# Design review: a minibinder against Immunity protein 70

The target is Immunity protein 70, a bacterial protein. Every structure below, and every gain, loss or null result, is a computational estimate rather than a measurement.

Target sequence: MAVGLRTVPIFYMIGTGSFMHSFFSTIAYRLEDNKWGSKFPNLMNKLYNAEIETTESKWVLDELKVIKQELSKLTPDKVIWDIDDLTKLPPWGDNIAKTITNLSNYFVTSDGKQLLDIFENALQSSIDIKKPIKIQ

Starting binder, the first reference: MSEEIKRRLEALKKEVEKKFGVYLIIEEDKDGNFDVYRDLEKDPSPPKYPKLNSMSAYIENFEDLDSFILEIKLQLQ

Predicted starting complex, target first:
């Protein structure tokens, strides 16, 4: 049930598959006009579906810089829990920490870290150790 | 191999302490993964290197160990 980012031998824990999917759902719906992978294909199509090589890790990092900037312009109520069922709400509802002010700091991993920081760290580790990375 | 891995990780902890003033805890969990944490009792300053608390490794050979050690050091750069 738990997923994270693996660049052998290193692993970065994130959370549940549903939590991970909510991050991608929010990007697709809010930043890609509900056209999955139309603006950020390396993250949304390649990494989401398969193991990617170090060069592709660099491309995903570039996409994440833009994604972080765009998410910072959106209030937490714009989160999309499940793009396949827009009636679904986050399990915690509107019970979020006061330090969460926009969607760039909304997603917190199961060990209390910013999801965007973990993605950036894991992708940088893939580059550092010259190993592919995948969601696992 | 396990004893050599643990010996090299202990050496890393001492090197990191001396070079960066960072006190690491490296623990093996029930599944054989090595988790990295900072020892906050010995390092009362605000965390400078928060990434280290999110990283773990499953080490099957010395190449894996080299990669893990390399990444820990690079995150301290």
């Amino acid at each position: 049930m738990a997923v994270g980012l693996r660049t052998v031998p290193i692993f970065y824990m994130i959370g549940t598959g549903s939590f991970m999917h909510s991050f991608f759902s929010t990007i697709a719906y809010r930043l890609e006009d509900n056209k999955w992978g139309s603006k950020f294909p390396n993250l949304m199509n390649k990494l989401y579906n398969a193991e990617i090589e170090t060069t592709e890790s660099k491309w995903v990092l570039d996409e994440l810089k833009v994604i972080k900037q765009e998410l910072s312009k959106l209030t937490p109520d714009k989160v999309i829990w499940d793009i396949d069922d827009l009636t679904k709400l986050p399990p915690w509802g509107d019970n979020i920490a006061k330090t969460i002010t926009n969607l760039s700091n909304y997603f917190v991993t199961s060990d209390g870290k910013q999801l965007l920081d973990i993605f950036e760290n894991a992708l940088q580790s893939s580059i550092d150790i010259k190993k592919p990375i995948k969601i696992q | 191999m396990s004893e050599e891995i643990k010996r090299r990780l202990e050496a890393l902890k001492k090197e990191v302490e001396k070079k960066f003033g960072v006190y690491l805890i490296i623990e093996e969990d029930k599944d054989g993964n090595f988790d990295v944490y900072r020892d906050l009792e010995k390092d009362p300053s605000p965390p400078k290197y928060p990434k280290l608390n999110s990283m773990s490794a499953y080490i099957e050979n010395f190449e894996d160990l080299d990669s893990f050690i390399l990444e820990i050091k690079l995150q301290l750069q």

## Round 1: Glu63 to Gln and Leu70 to Glu

Both changes fell on the binder's second helix. Glu63 sat at the edge of the target's Lys131, and Leu70 made only slight contact with the target's Asp128.

Engagement of the target by the double variant was predicted to wane severely, so the reference stayed as it was. Gln63 had no lasting contact with the target, while Glu70 still grazed Asp128. Elsewhere, binder Ser56 lost its side-chain hydrogen bond to the backbone of target Phe11. A likely contributor is the new negative charge beside Asp128, although the two changes were not tested apart.

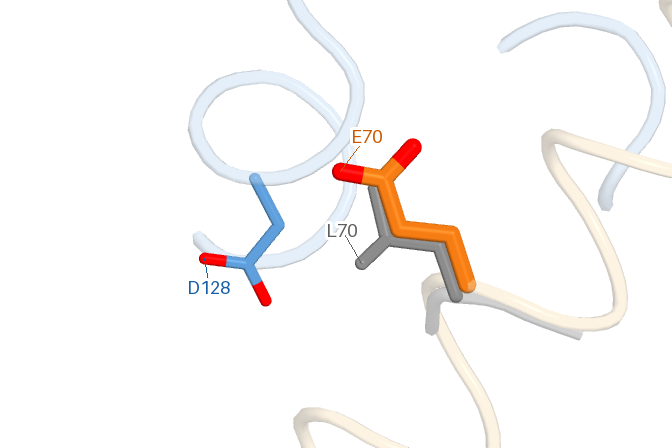
Close-up of Leu70 to Glu, with the old side chain in gray, the new one in orange and the target's Asp128 in blue. Each close-up shows one of several predicted models, with close polar atoms joined by dashes; the text follows the consensus of the predictions, so the two can differ.

## Round 2: Ser54 to Gly and Gln75 to Lys

Ser54, in a binder loop, lightly touched the target's Tyr12 and Lys113. Gln75, near the end of the second helix, hydrogen-bonded to Tyr12.

Binding of the target by this binder after the two changes was predicted to improve, and the pair was carried forward into the reference. Gly54 lay lightly against Phe11, Tyr12, Met13 and Lys113. Lys75 exchanged the Tyr12 bond for one to the backbone of target Asn121. Glycine's small size may have let the loop sit closer, but the gain cannot be assigned to either change alone.

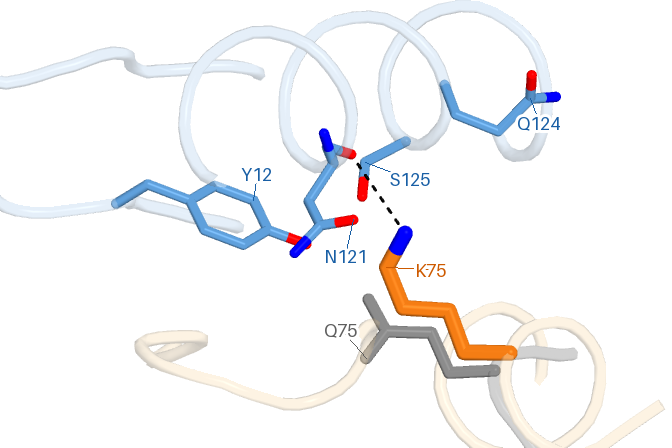
Close-up of Gln75 to Lys, with the target's Tyr12, Asn121, Gln124 and Ser125.

## Round 3: Ala57 to Asp

Ala57 lies in the binder's third strand, where its small side chain lightly touched the target's Pro9 and Ile10.

Versus the reference, the Asp57 variant is probably a much weaker binder, and the change was dropped. The model could not place this variant reliably on the target, so no new contacts can be described. The likely problem is a charged side chain set against nonpolar Pro9 and Ile10.

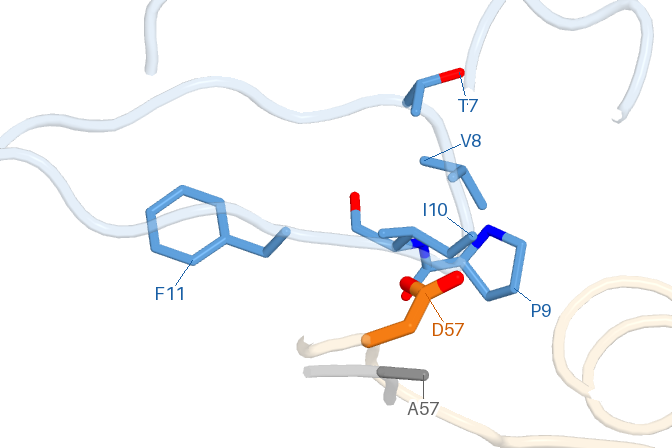
Close-up of Ala57 to Asp, with the variant laid onto the earlier design's pose, near the target's Pro9 and Ile10.

## Round 4: Lys75 to Trp

This round returned to position 75, where Lys75 now held its hydrogen bond to the backbone of target Asn121.

After Lys75 to Trp, the predicted affinity for the target was lower, and lysine was kept. Trp75 rested against Asn121 instead of bonding to its backbone. Tryptophan is much bulkier than lysine and mostly nonpolar, which may suit this polar spot poorly.

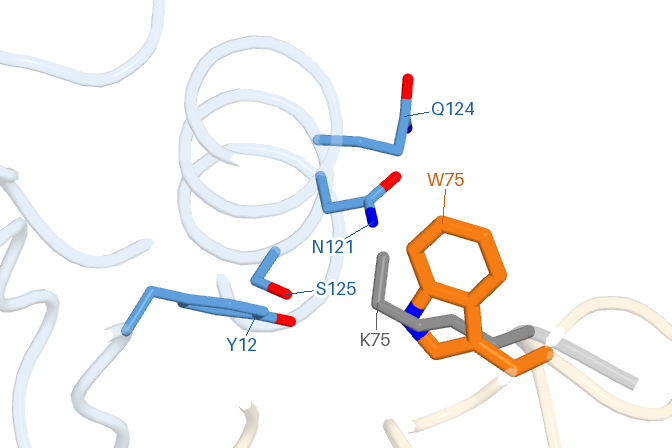
Close-up of Lys75 to Trp, with the target's Tyr12, Asn121, Gln124 and Ser125.

## Round 5: Pro50 to Thr

Pro50 sits in the binder loop that leads towards the third strand. In the reference it had no lasting contact with the target.

Engagement of the target by the Thr50 variant was predicted to persist essentially unchanged, and proline stayed. Thr50 came just within reach of the target's Asn121. So light a contact probably adds little.

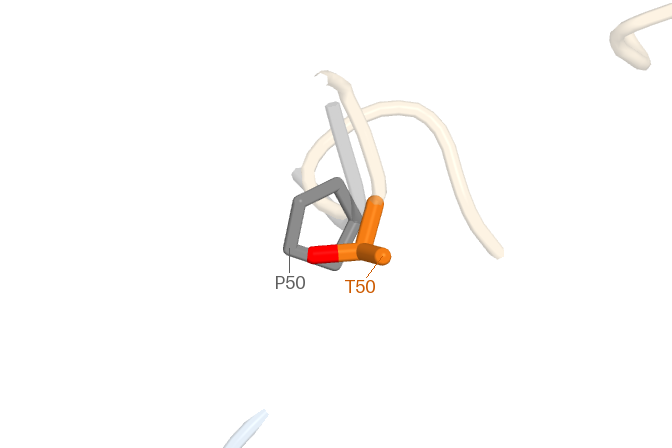
Close-up of Pro50 to Thr, with no target residue near enough to be drawn.

## Round 6: Glu60 to Lys

Glu60 lies in the loop after the third strand and made no lasting contact with the target. The change reverses its charge from negative to positive.

Binding of the target by this binder after Glu60 to Lys was predicted to improve, and the change joined the reference. Lys60 did not touch the target either. The differences appeared elsewhere: the backbones of binder Pro50 and Asn53 now hydrogen-bonded to target Asn121, and binder Ile59 settled against Pro9, while Met55 lost its contact with Ile10. The contacts do not show how residue 60 brought this about.

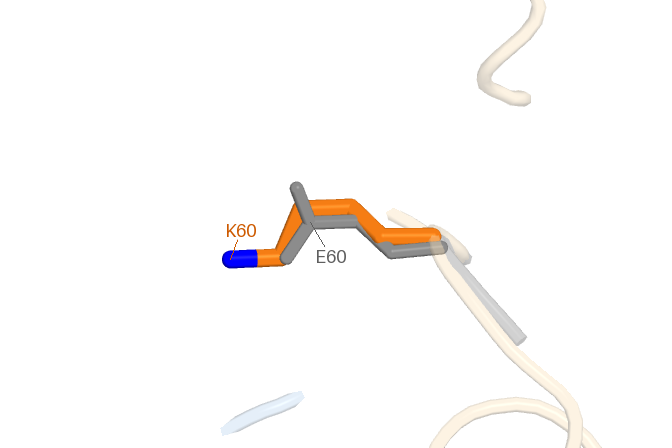
Close-up of Glu60 to Lys, with no target residue near enough to be drawn.

## Round 7: Phe68 to Asp

Phe68, on the second helix, lightly touched the target's Pro9 and Ile10.

Versus the reference, the Asp68 variant is probably the weaker binder by a wide margin, and phenylalanine was retained. The model again found no dependable placement. Replacing a large aromatic side chain with a small charged one likely removes nonpolar surface that suits Pro9 and Ile10.

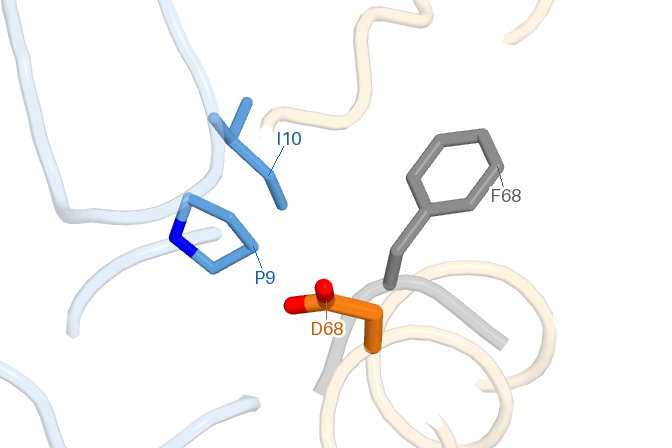
Close-up of Phe68 to Asp, with the variant laid onto the earlier design's pose, near the target's Pro9 and Ile10.

## Round 8: Ser56 to Asp and Glu63 to Ala

Ser56, in the third strand, paired backbone to backbone with target Phe11, and its side chain also hydrogen-bonded to the Phe11 backbone. Glu63, on the second helix, now formed a salt bridge with target Lys131.

After the two changes, the affinity for the target was predicted to be about the same, and neither was adopted. Asp56 kept the backbone pairing but not the side-chain bond, and Ala63 had no lasting contact. Binder Met55 regained contact with Ile10. Perhaps neither lost interaction matters much, or opposing effects cancelled; the pair cannot say which.

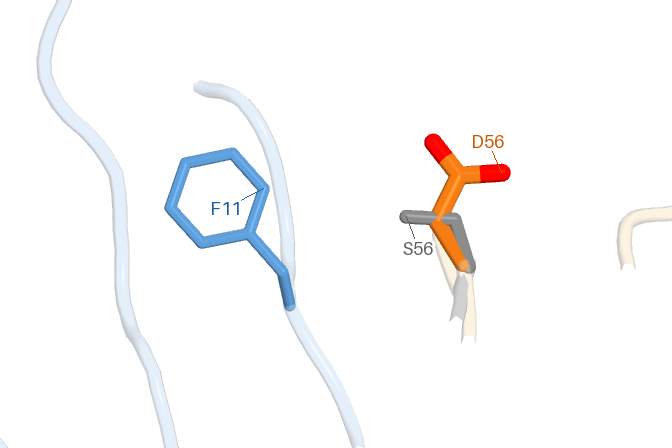
Close-up of Ser56 to Asp, with the target's Phe11.

## Round 9: Asp64 to Gly

Asp64, on the second helix, lay against the target's Pro9.

Engagement of the target by the Gly64 variant was expected to hold at about the same level, and the reference did not change. Gly64 made only a faint contact with Pro9. Since proline offers no charge for an aspartate to pair with, losing that side chain may cost little.

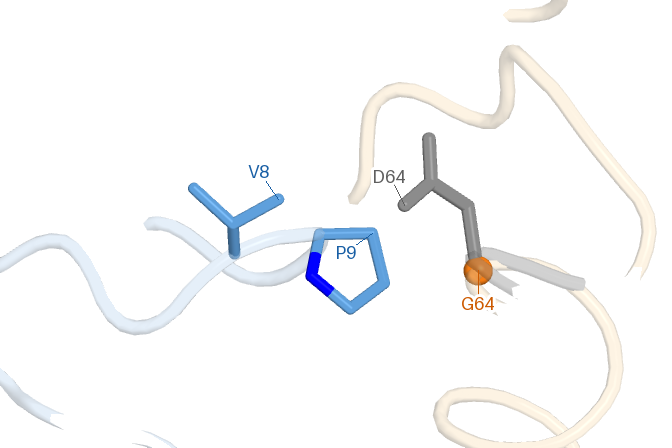
Close-up of Asp64 to Gly, with the target's Val8 and Pro9.

## Round 10: Met55 to Gln

Met55, in the loop just before the third strand, rested on the target's Tyr12.

Binding of the target by this binder after Met55 to Gln was predicted to deteriorate, so methionine stayed. Gln55 touched both Ile10 and Tyr12 and hydrogen-bonded to Tyr12. Phe68 also met Ile10, and Lys75 formed a salt bridge with Asp128. Against that, the backbone bonds from binder Lys51 and Asn53 to Asn121 disappeared, though Lys51 gained one to Tyr12, and Ser56 lost its side-chain bond to Phe11. With contacts both gained and lost, the cause remains unclear.

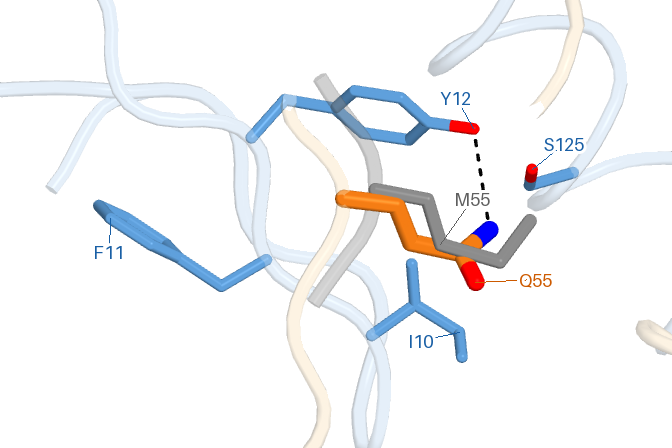
Close-up of Met55 to Gln, with the target's Ile10, Phe11, Tyr12 and Ser125.

## Round 11: Leu52 to Ala and Glu63 to His

Leu52, in the binder's loop, only grazed target Asn121. Glu63 held its salt bridge with Lys131.

Versus the reference, the double variant is probably a far weaker binder, and both changes were set aside. Without a trustworthy predicted placement, there are no new contacts to compare. Alanine removes much of leucine's nonpolar bulk, and histidine gives up glutamate's negative charge, but the result cannot be divided between them.

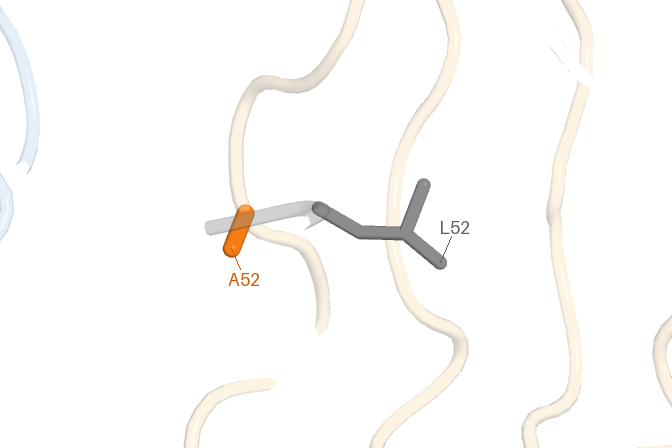
Close-up of Leu52 to Ala, with the variant laid onto the earlier design's pose and no target residue near enough to be drawn.

## Round 12: Pro50 to Ala and Glu63 to Asp

In the reference, the backbone of Pro50 hydrogen-bonded to target Asn121, and Glu63 bridged to Lys131.

After the two changes, the affinity for the target was predicted to be much lower, and the reference was left alone. Neither Ala50 nor Asp63 had a lasting contact. Asn53 lost its backbone bond to Asn121, Ile59 left Pro9, and Glu71 left Ile129. Aspartate keeps the charge of glutamate but is shorter, which may explain the missing salt bridge; the larger loss belongs to the pair.

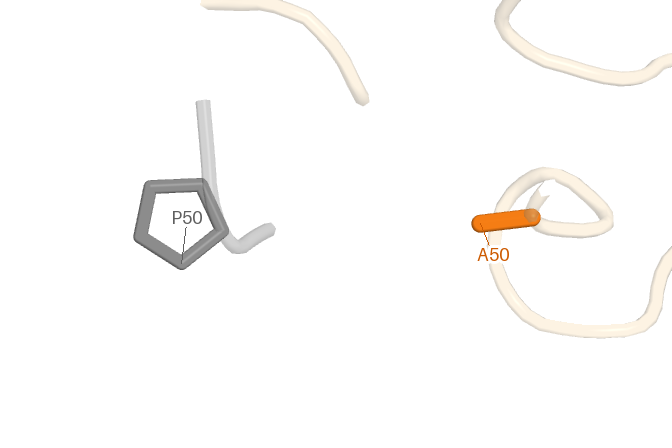
Close-up of Pro50 to Ala, with the old binder laid onto the new pose and no target residue near enough to be drawn.

## Round 13: Asp64 to Met

Asp64 again lay against target Pro9, this time giving way to a longer, nonpolar side chain.

Engagement of the target by the Met64 variant was predicted to remain as it was, and aspartate was kept. Met64 also rested on Pro9, while nearby Ile59 lost its own contact there. One nonpolar contact may simply have replaced another.

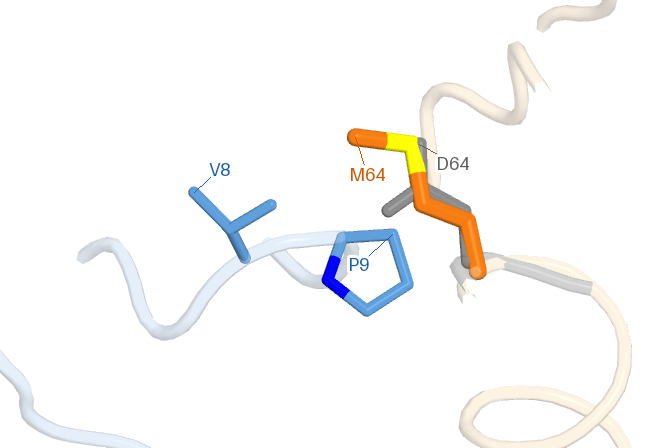
Close-up of Asp64 to Met, with the target's Val8 and Pro9.

## Round 14: Asp64 to His and Leu74 to Phe

Asp64 contacted Pro9, and Leu74, further along the same helix, lay against the target's Asp128.

Binding of the target by this binder after the two changes was predicted to be comparable, and neither was carried forward. His64 reached Val8 as well as Pro9, and Phe74 stayed against Asp128. Phenylalanine is nonpolar like leucine, so the surroundings of Asp128 may have changed little.

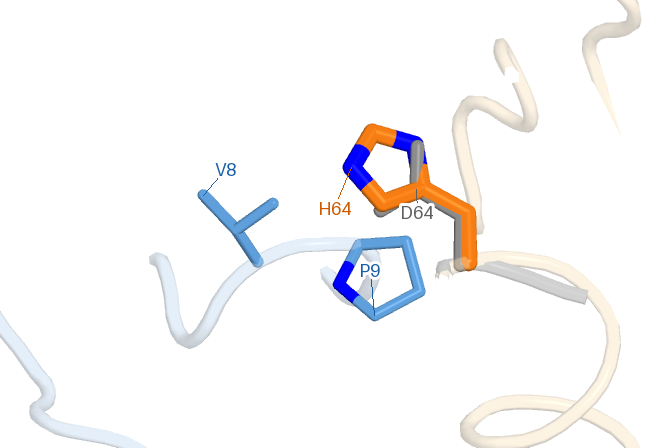
Close-up of Asp64 to His, with the target's Val8 and Pro9.

## Round 15: Lys75 to Thr

By now Lys75 hydrogen-bonded to target Tyr12 and Ser125 and to the backbone of Asn121.

Versus the reference, the Thr75 variant is probably an equally good binder, but it offered no reason to replace lysine. Thr75 had no lasting contact, and the backbone bond from Lys51 to Asn121 also went. Lysine's bonds therefore seem dispensable here, which makes tryptophan's bulk a likelier problem in round 4 than the loss of a hydrogen bond.

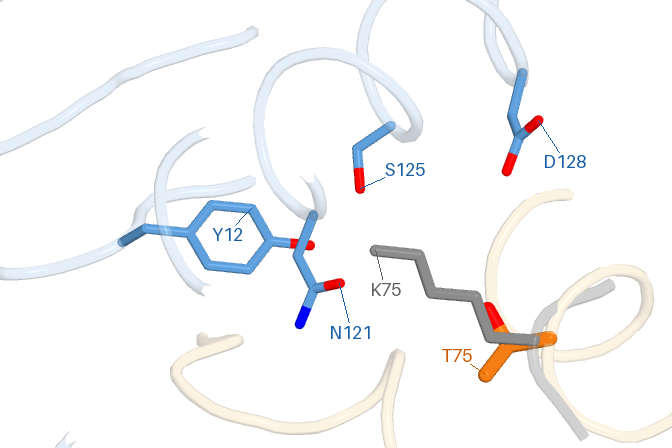
Close-up of Lys75 to Thr, with the target's Tyr12, Asn121, Ser125 and Asp128.

## Round 16: Ala57 to Asp and Tyr58 to Asp

Both residues lie in the third strand. Ala57 lightly touched Pro9 and Ile10, and Tyr58 paired backbone to backbone with Pro9.

After the two changes, the affinity for the target was predicted to be far lower, and the reference stood. Asp57 sat against Ile10, and Asp58 kept the backbone pairing. Met55 gained contact with Ile10, while Ile59 lost Pro9. Charge beside nonpolar Ile10 is again a plausible cause, though Tyr58 was never changed alone.

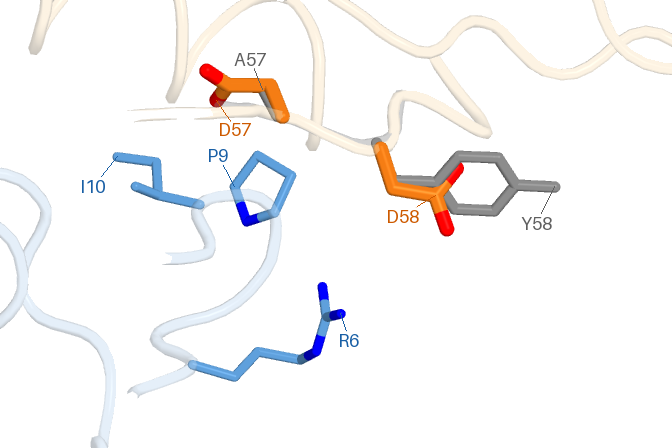
Close-up of Ala57 to Asp and Tyr58 to Asp, with the target's Arg6, Pro9 and Ile10.

## Round 17: Leu52 to Phe

Leu52 still only grazed target Asn121, and the change offered a larger, aromatic side chain.

Engagement of the target by the Phe52 variant was predicted to persist unchanged, and leucine remained. Phe52 grazed Asn121 in the same way. Met55 gained Ile10, while Lys75 lost its bonds to Tyr12 and Ser125. Both side chains are nonpolar, which may be why the exchange was tolerated.

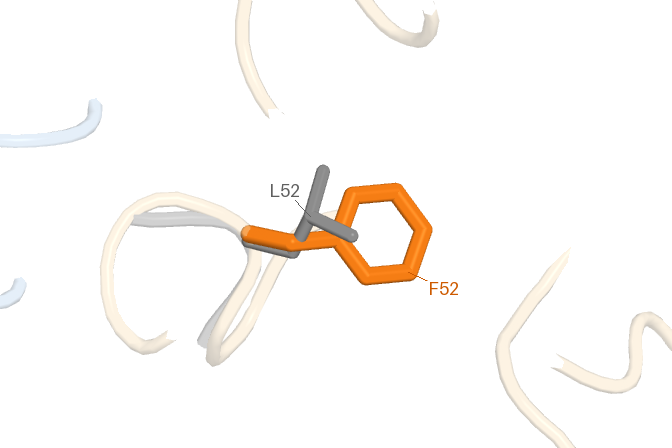
Close-up of Leu52 to Phe, with no target residue near enough to be drawn.

## The final design

The best design overall was the reference set in round 6: the starting binder with Ser54 to Gly, Gln75 to Lys and Glu60 to Lys. It is predicted to bind far better than the start.

Final sequence: MSEEIKRRLEALKKEVEKKFGVYLIIEEDKDGNFDVYRDLEKDPSPPKYPKLNGMSAYIKNFEDLDSFILEIKLKLQ

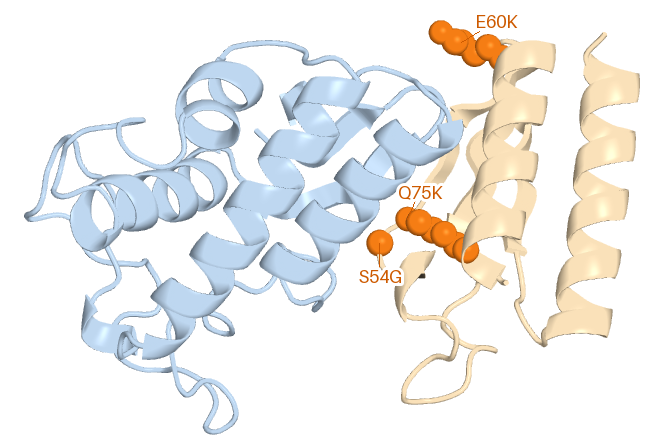
The whole final complex, with the target in pale blue, the binder in pale orange and the side chains that differ from the start shown as orange spheres.

## What this target wants from a binder

The predictions favor a binder strand that pairs through its backbone with target Phe11 and Pro9, as residues 56 and 58 do. Beside it, position 57 should stay small and uncharged: aspartate there was modelled as far worse both alone and with a second change.

Next to Pro9 and Ile10, the predictions favor a large nonpolar side chain at position 68, where aspartate was costly. Methionine is preferred to glutamine at 55, for reasons the contacts leave open. Position 64 is permissive: glycine and methionine were neutral alone, as was histidine alongside Leu74 to Phe.

In the loop facing Asn121, position 52 accepted phenylalanine in place of leucine. Alanine there was tested only with a change at 63, so its large loss is a caution rather than a rule. Likewise, threonine at 50 was neutral before the Glu60 change, while alanine was tried only as part of a costly pair. Glycine at 54 belongs to a favorable pair but has no separate proof.

Towards the end of the second helix, position 75 accepts lysine or threonine but not bulky tryptophan. Avoid adding negative charge near Asp128, with the caveat that Leu70 to Glu was never isolated. The salt bridge from Glu63 to Lys131 looks reasonable but not clearly essential, since alanine at 63 was tolerated alongside Ser56 to Asp. Finally, lysine is favored over glutamate at position 60, a reminder that a residue without target contacts can still matter to the prediction.